The target was the TATA-box-binding protein of Methanobrevibacter smithii: MTDVDIKIENIVASASIGKDIVLTEVSEALEGVNFNREQFPGLVFKLKDPKTAALIFSSGKLVCTGAKSIDDSKLAIKKTVDLMRTIDTEIPHEFEIKIQNIVASANLESTLNLEAVALELEDTEYEPEQFPGLVYRLSDPKVVLLLFGSGKVVCTGAKTRSDAKLGVERAYDRLSELDLI

The starting nanobody, numbered sequentially along its chain, was: EVQLVESGGGLVQPGGSLTLSCAASGFIAYPIYSAWYRQAPGKKRELVAGIFGDGSTHYMDSVKGRFTISRDNAKNSVYLQMNSLRAEDTAVYYCATIGLYVSGGTVSFRSKPLWGQGTLVTVSS

A model of the two together, with the target as the first chain:
């Protein structure tokens, strides 16, 4: 059994509050935001606790990144929306939060010859002049694994912790089957 | 370092079509939001279309029904299909992306979008 420990590095979650909002108005409740439509159509609000960044759009869509747990991701969105509601009191108290992506890391505890991996393993891309890792795409679970020569792995595209873990473990098993680790 | 490169611009007659492409050099771990902007001579840069990581899209009013933004995650690319082109669509088109990036096995978020260099679209009789 190949049990590989993973660490959650970043969670992307989204919410829709179900109404349009006026960004210049709600920004009054959000300290330190910049709003420049020529460079970005929304607000970027950084929350210190949990340490996260929220992208806030006039459609009422929010995208929160930076949390390392699902609970913190949800808390960050709720805190941000509560602040917005101090200006726009019609913002609903209830709204759905969806986990859109979990980025996890792991260590395979073996160095990798990425050129050899690229030759033997299907569904890979390796262009070290542009990115030092090898991109390996799995279909089940549907995730993308970034393999580094050091044996570090980054898994992205999972919507659950279990899929991130499974993706890493399947990559390990495949590399082992090919005698690449 | 991730860089964005636009292509597909050119000269086209009114009513014609073009497909713009925006390819990332390197890897974006998760493209939170990607967009096409345009800037006509003497005008401010304006948002044309955007696409979120979950696939949802939005468009400026003047291009709704004529332009379609899409993403191919396998090719790390964002596209803008432009149909029924008009003279007022003449501009330099820029792609921009905000997302999660990986460098040396570390995942980071950059709140400032990455921008491409632009591709010129000219719609002329």
């Amino acid at each position: 059994m190949t049990d590989v420990d993973i660490k959650i590095e970043n969670i992307v979650a989204s919410a829709s509050i179900g109404k349009d909002i006026v960004l210049t108005e709600v920004s009054e409740a959000l300290e330190g935001v910049n709003f420049n439509r020529e460079q970005f159509p929304g607000l970027v609000f950084k929350l210190k606790d949990p340490k996260t960044a929220a992208l806030i759009f006039s459609s009422g869509k929010l995208v929160c990144t930076g949390a390392k747990s699902i609970d913190d991701s949800k808390l960050a969105i709720k805190k941000t929306v509560d602040l917005m509601r101090t200006i726009d009191t019609e913002i609903p108290h209830e709204f759905e939060i969806k986990i859109q992506n979990i980025v996890a890391s792991a260590n395979l505890e073996s160095t990798l010859n990425l050129e050899a991996v690229a030759l033997e393993l299907e569904d890979t891309e390796y262009e070290p002049e542009q990115f030092p890792g090898l991109v390996y795409r799995l279909s089940d679970p549907k995730v993308v694994l970034l393999l580094f020569g050091s044996g570090k792995v980054v898994c992205t595209g999972a919507k659950t912790r279990s899929d991130a873990k499974l993706g890493v473990e399947r990559a390990y098993d495949r590399l082992s089957e090919l005698d690449l680790i | 370092e991730v860089q964005l490169v636009e292509s597909g611009g050119g000269l086209v007659q009114p009513g014609g079509s073009l497909t713009l492409s925006c390819a990332a050099s390197g890897f974006i771990a998760y493209p939170i939001y990607s967009a096409w902007y345009r800037q006509a001579p003497g005008k401010k840069r304006e948002l044309v279309a955007g696409i979120f990581g979950d696939g949802s899209t939005h468009y400026m009013d003047s291009v709704k029904g004529r332009f379609t933004i899409s993403r191919d995650n396998a090719k790390n690319s964002v596209y803008l299909q432009m149909n029924s082109l008009r003279a007022e669509d003449t501009a330099v088109y820029y792609c921009a992306t905000i997302g999660l990036y990986v460098s040396g096995g570390t995942v980071s978020f950059r709140s400032k979008p990455l921008w491409g260099q632009g591709t010129l679209v000219t719609v002329s009789s």

All structures and binding effects described here were predicted by computation, and none was measured experimentally.

The first mutant carried I98→F in CDR3, where isoleucine had packed against target F40 and L55. It ranked about level with the starting design, which remained the baseline. Phenylalanine retained only the L55 contact, and hydrogen bonds gained elsewhere may have offset the lost packing.

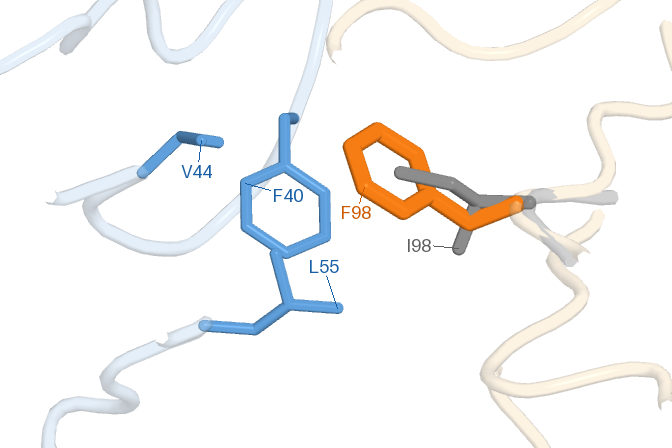
I98→F is shown with the old side chain in gray, the new one in orange, and target F40, V44 and L55 in blue. Here and below, any dashes link polar atoms that lie close in one sampled model; the text counts only contacts that most of the models share.

F52→E replaced a CDR2 ring that lay against target F57, K61 and V63. The mutant ranked higher and became the baseline. Glutamate still touched F57 and formed a salt bridge with K61, suggesting that charge pairing repaid the loss of the V63 contact.

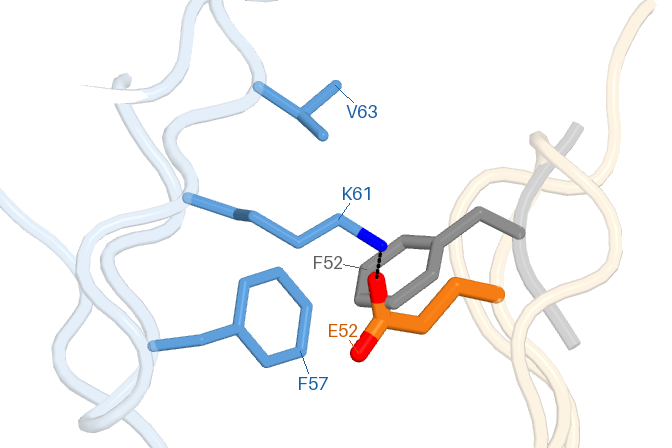
F52→E is shown with target F57, K61 and V63.

E52→W then exchanged that glutamate, with its F57 contact and K61 salt bridge, for a large aromatic residue. The predicted effect was slightly negative. The nanobody adopted a different pose, with tryptophan against target F148 and K152, possibly because the original site accommodated its bulk poorly.

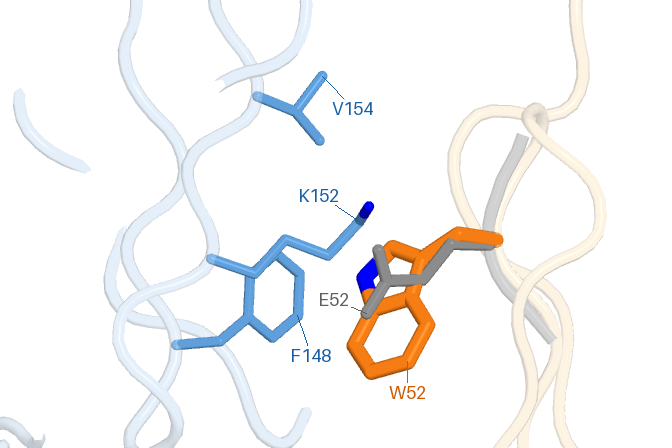
E52→W is shown with target F148, K152 and V154, with the old binder superimposed on the new pose.

E52→L put a smaller hydrophobic residue in place of the same salt-bridging glutamate. The modelled interaction got stronger, and leucine was carried forward. It packed against target F57 and K61, so a medium-sized nonpolar group probably suited the ring and the lysine's hydrocarbon stem even without a charge.

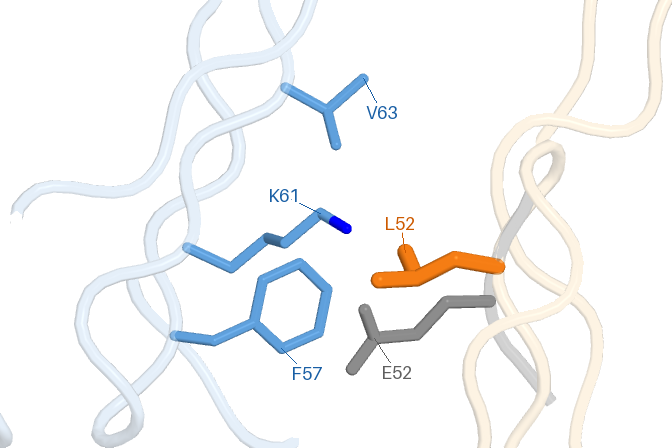
E52→L is shown beside target F57, K61 and V63.

L52→D substituted a short acidic side chain for the leucine touching target F57 and K61. This mutant came out far behind in the prediction. Aspartate formed a salt bridge with K61 but lost both packing contacts. Charge alone appeared insufficient here, and aspartate may have lacked glutamate's reach toward F57.

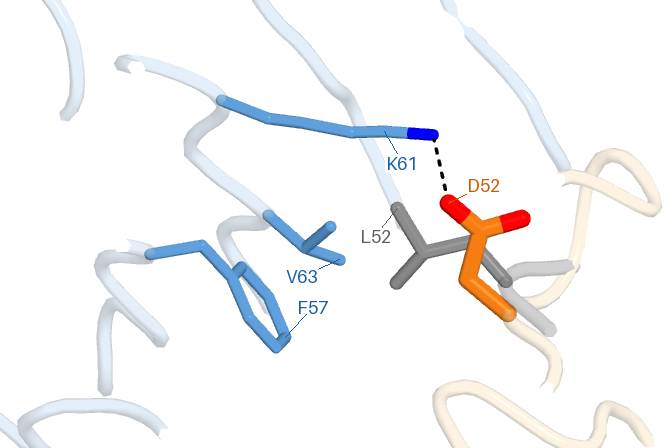
L52→D is shown beside target F57, K61 and V63.

The next mutant combined Y33→F in CDR1, L52→E in CDR2 and G105→H in CDR3. On the target, the tyrosine had contacted F40, P41 and F57, the leucine had met F57 and K61, and the glycine had only grazed F148, K152 and V154. The combination ranked higher, and all three mutations entered the baseline. F33 kept the tyrosine's partners, E52 kept the leucine's while adding a salt bridge to K61, and H105 settled against F148 and K152. Added packing and charge pairing may both have helped, but this comparison could not separate the mutations.

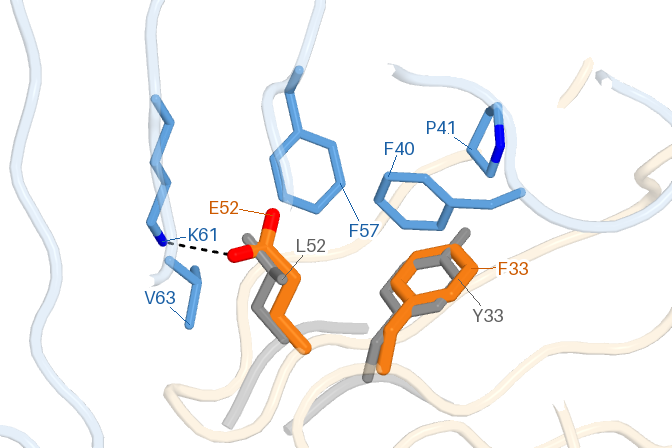
Y33→F and L52→E are shown with target F40, P41, F57, K61 and V63.

S111→D altered a CDR3 serine that hydrogen-bonded to target K46. The predicted effect was probably negative, and serine stayed. Aspartate packed against K46 and formed a salt bridge with it, but binder H58 and V107 lost contacts, which may have outweighed the local gain.

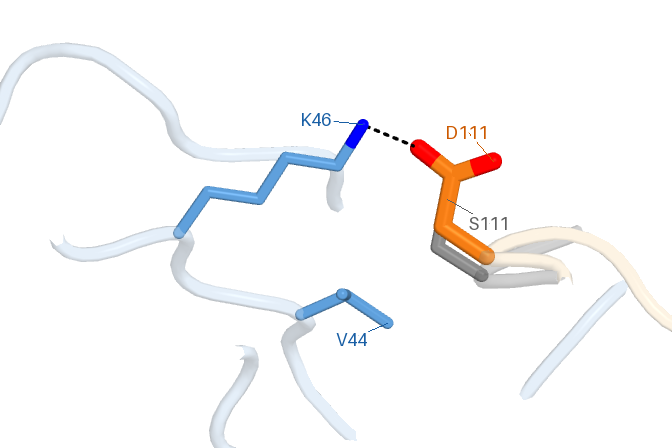
S111→D is shown with target V44 and K46.

Y30→I in CDR1 was tested together with L100→V and H105→Y in CDR3. The tyrosine had touched target V12 and N101, the leucine N10 and V12, and the histidine F148 and K152. The modelled interaction became much weaker. I30 added target V103 to the existing partners, V100 lost V12, and Y105 kept the histidine's packing. Binder F33 and E52 also lost contacts. The shorter side chain at 100 could have contributed, although no single mutation could be held responsible.

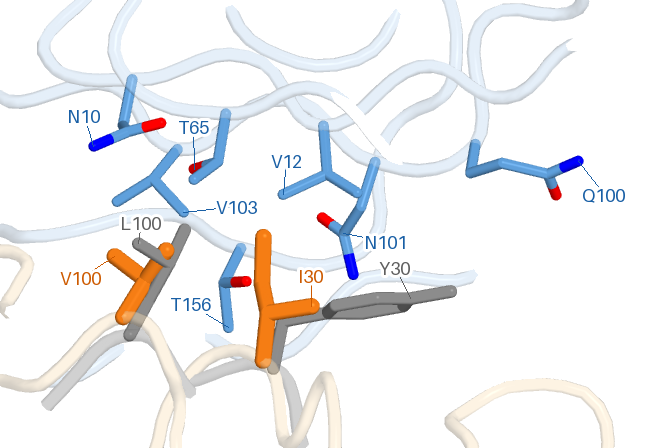
Y30→I and L100→V are shown with target N10, V12, T65, Q100, N101, V103 and T156.

F33→Y restored the hydroxyl to the ring lying against target F40, P41 and F57. The mutant ranked lower. Tyrosine had the same partners, while neighboring binder residues E52 and H58 lost packing. This isolated reversal supported phenylalanine at 33, perhaps because a hydroxyl fitted poorly into the nonpolar patch.

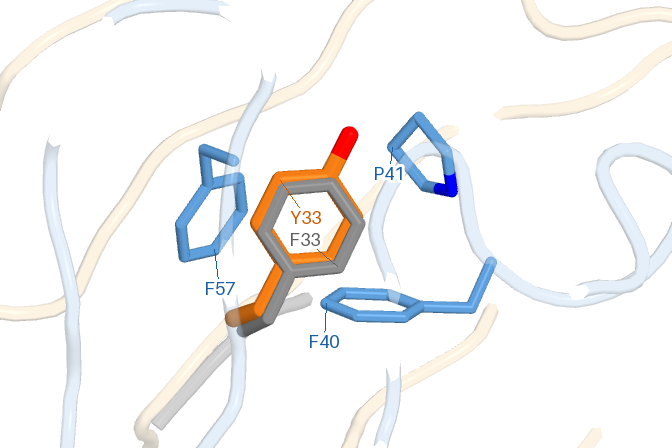
F33→Y is shown with target F40, P41 and F57.

G104→I added a branched side chain where CDR3 had made only glancing contact with target F131, P132 and F148. It came out behind in the prediction. Isoleucine met P132 and its backbone hydrogen-bonded to target K152, while binder V102 traded F131 for F148 and V154. The loop may have needed glycine's small size or flexibility.

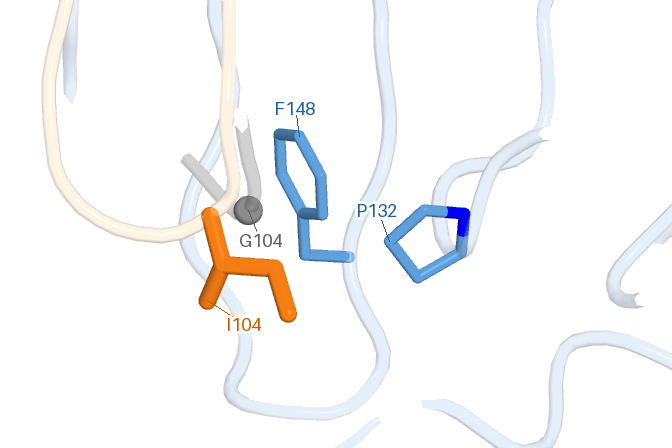
G104→I is shown with target P132 and F148.

S56→D changed a CDR2 serine that hydrogen-bonded to target K61. The predicted effect was slightly positive, making this mutant the baseline. A salt bridge replaced the hydrogen bond, with no other contact changes. The small gain plausibly came from extra charge attraction to a lysine already paired with binder E52 and D54.

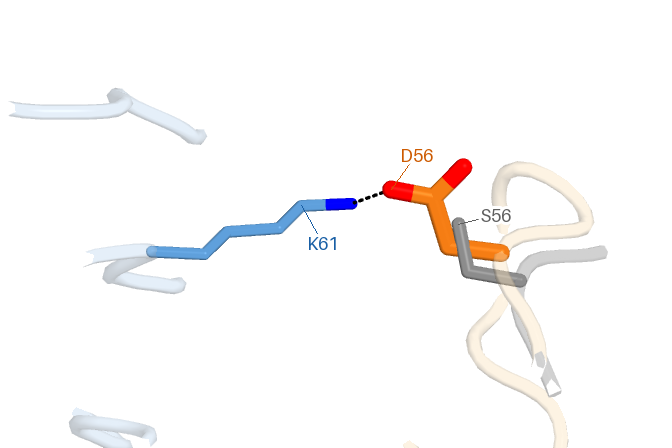
S56→D is shown with target K61.

H58→K, also in CDR2, replaced a histidine resting against target F57. The modelled interaction got weaker. Lysine scarcely reached target P41 and F57, so lost ring packing was a likely cause, and a positive charge near target K61 may have added to the cost.

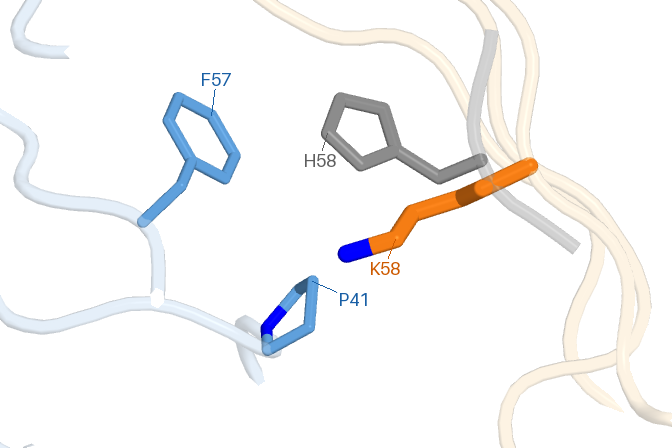
H58→K is shown with target P41 and F57.

S111→Q lengthened a CDR3 residue that, in this baseline, only brushed target V44 and K46. The ranking was essentially unchanged, and serine was retained. Glutamine contacted target N34, V44 and K46 and hydrogen-bonded to the lysine. These added contacts did not explain the lack of benefit.

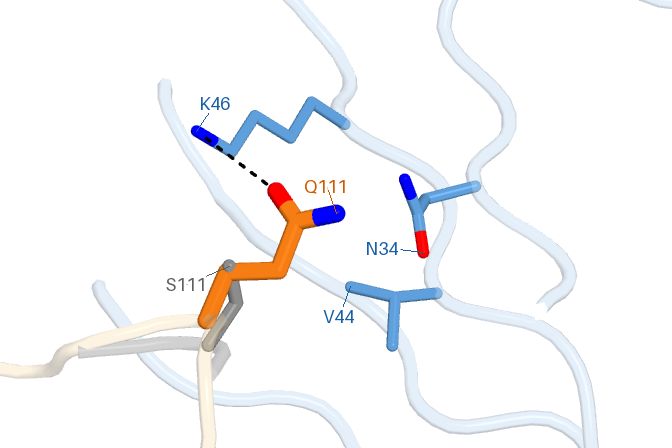
S111→Q is shown with target N34, V44 and K46.

K112→Y replaced a CDR3 lysine in marginal contact with target Q39. The predicted effect was neutral, leaving the baseline in place. Tyrosine likewise hardly touched Q39, suggesting that this position contributed little to the interface.

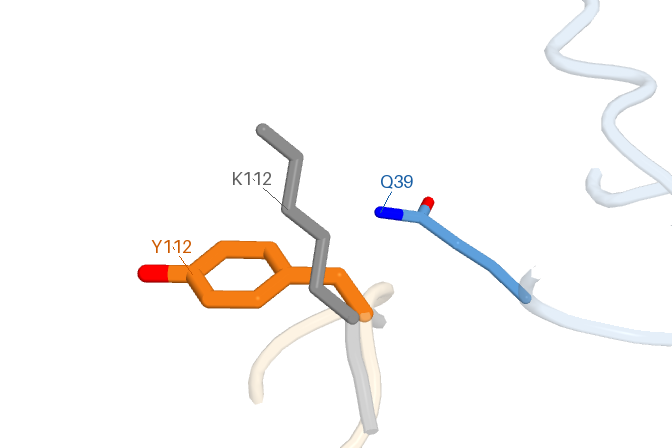
K112→Y is shown with target Q39.

The best design carried Y33→F, F52→E, S56→D and G105→H. It ranked far higher than the starting nanobody, and its interface was predicted with confidence. Its sequence was: EVQLVESGGGLVQPGGSLTLSCAASGFIAYPIFSAWYRQAPGKKRELVAGIEGDGDTHYMDSVKGRFTISRDNAKNSVYLQMNSLRAEDTAVYYCATIGLYVSGHTVSFRSKPLWGQGTLVTVSS

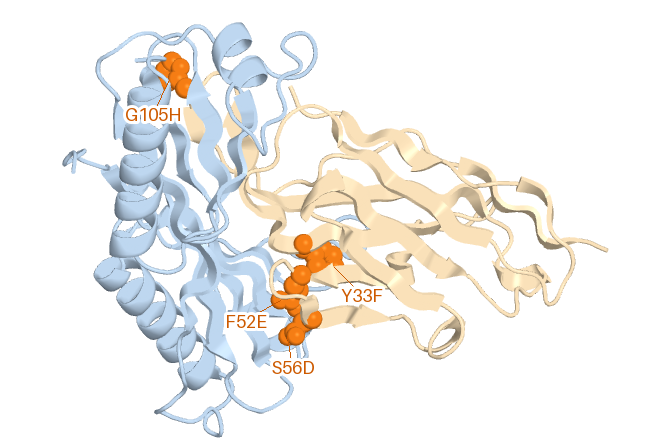
The final complex is shown with the target in pale blue, the binder in pale orange, and side chains that differ from the start as orange spheres.

Overall, the predictions favored a binder that covered the target's strands and adjoining loops with hydrophobic and aromatic side chains. Binder F27, Y30 and I32 in CDR1 and I98, L100, V102, V107 and F109 in CDR3 supplied much of this packing, although most were not tested individually. Phenylalanine was preferred to tyrosine at binder position 33, against target F40, P41 and F57, and histidine to lysine at 58. Binder H105 engaged target F148 and K152, but its contribution was never isolated.

Around target K61, the predictions favored an acidic cluster of binder E52, D54 and D56, with position 52 also reaching target F57. Glutamate or leucine served there, whereas aspartate and aromatic residues fared less well. The predictions also argued against isoleucine in place of binder G104, the combined mutations at 30, 100 and 105, and probably aspartate at 111. Larger side chains at 98, 111 and 112 brought no predicted advantage.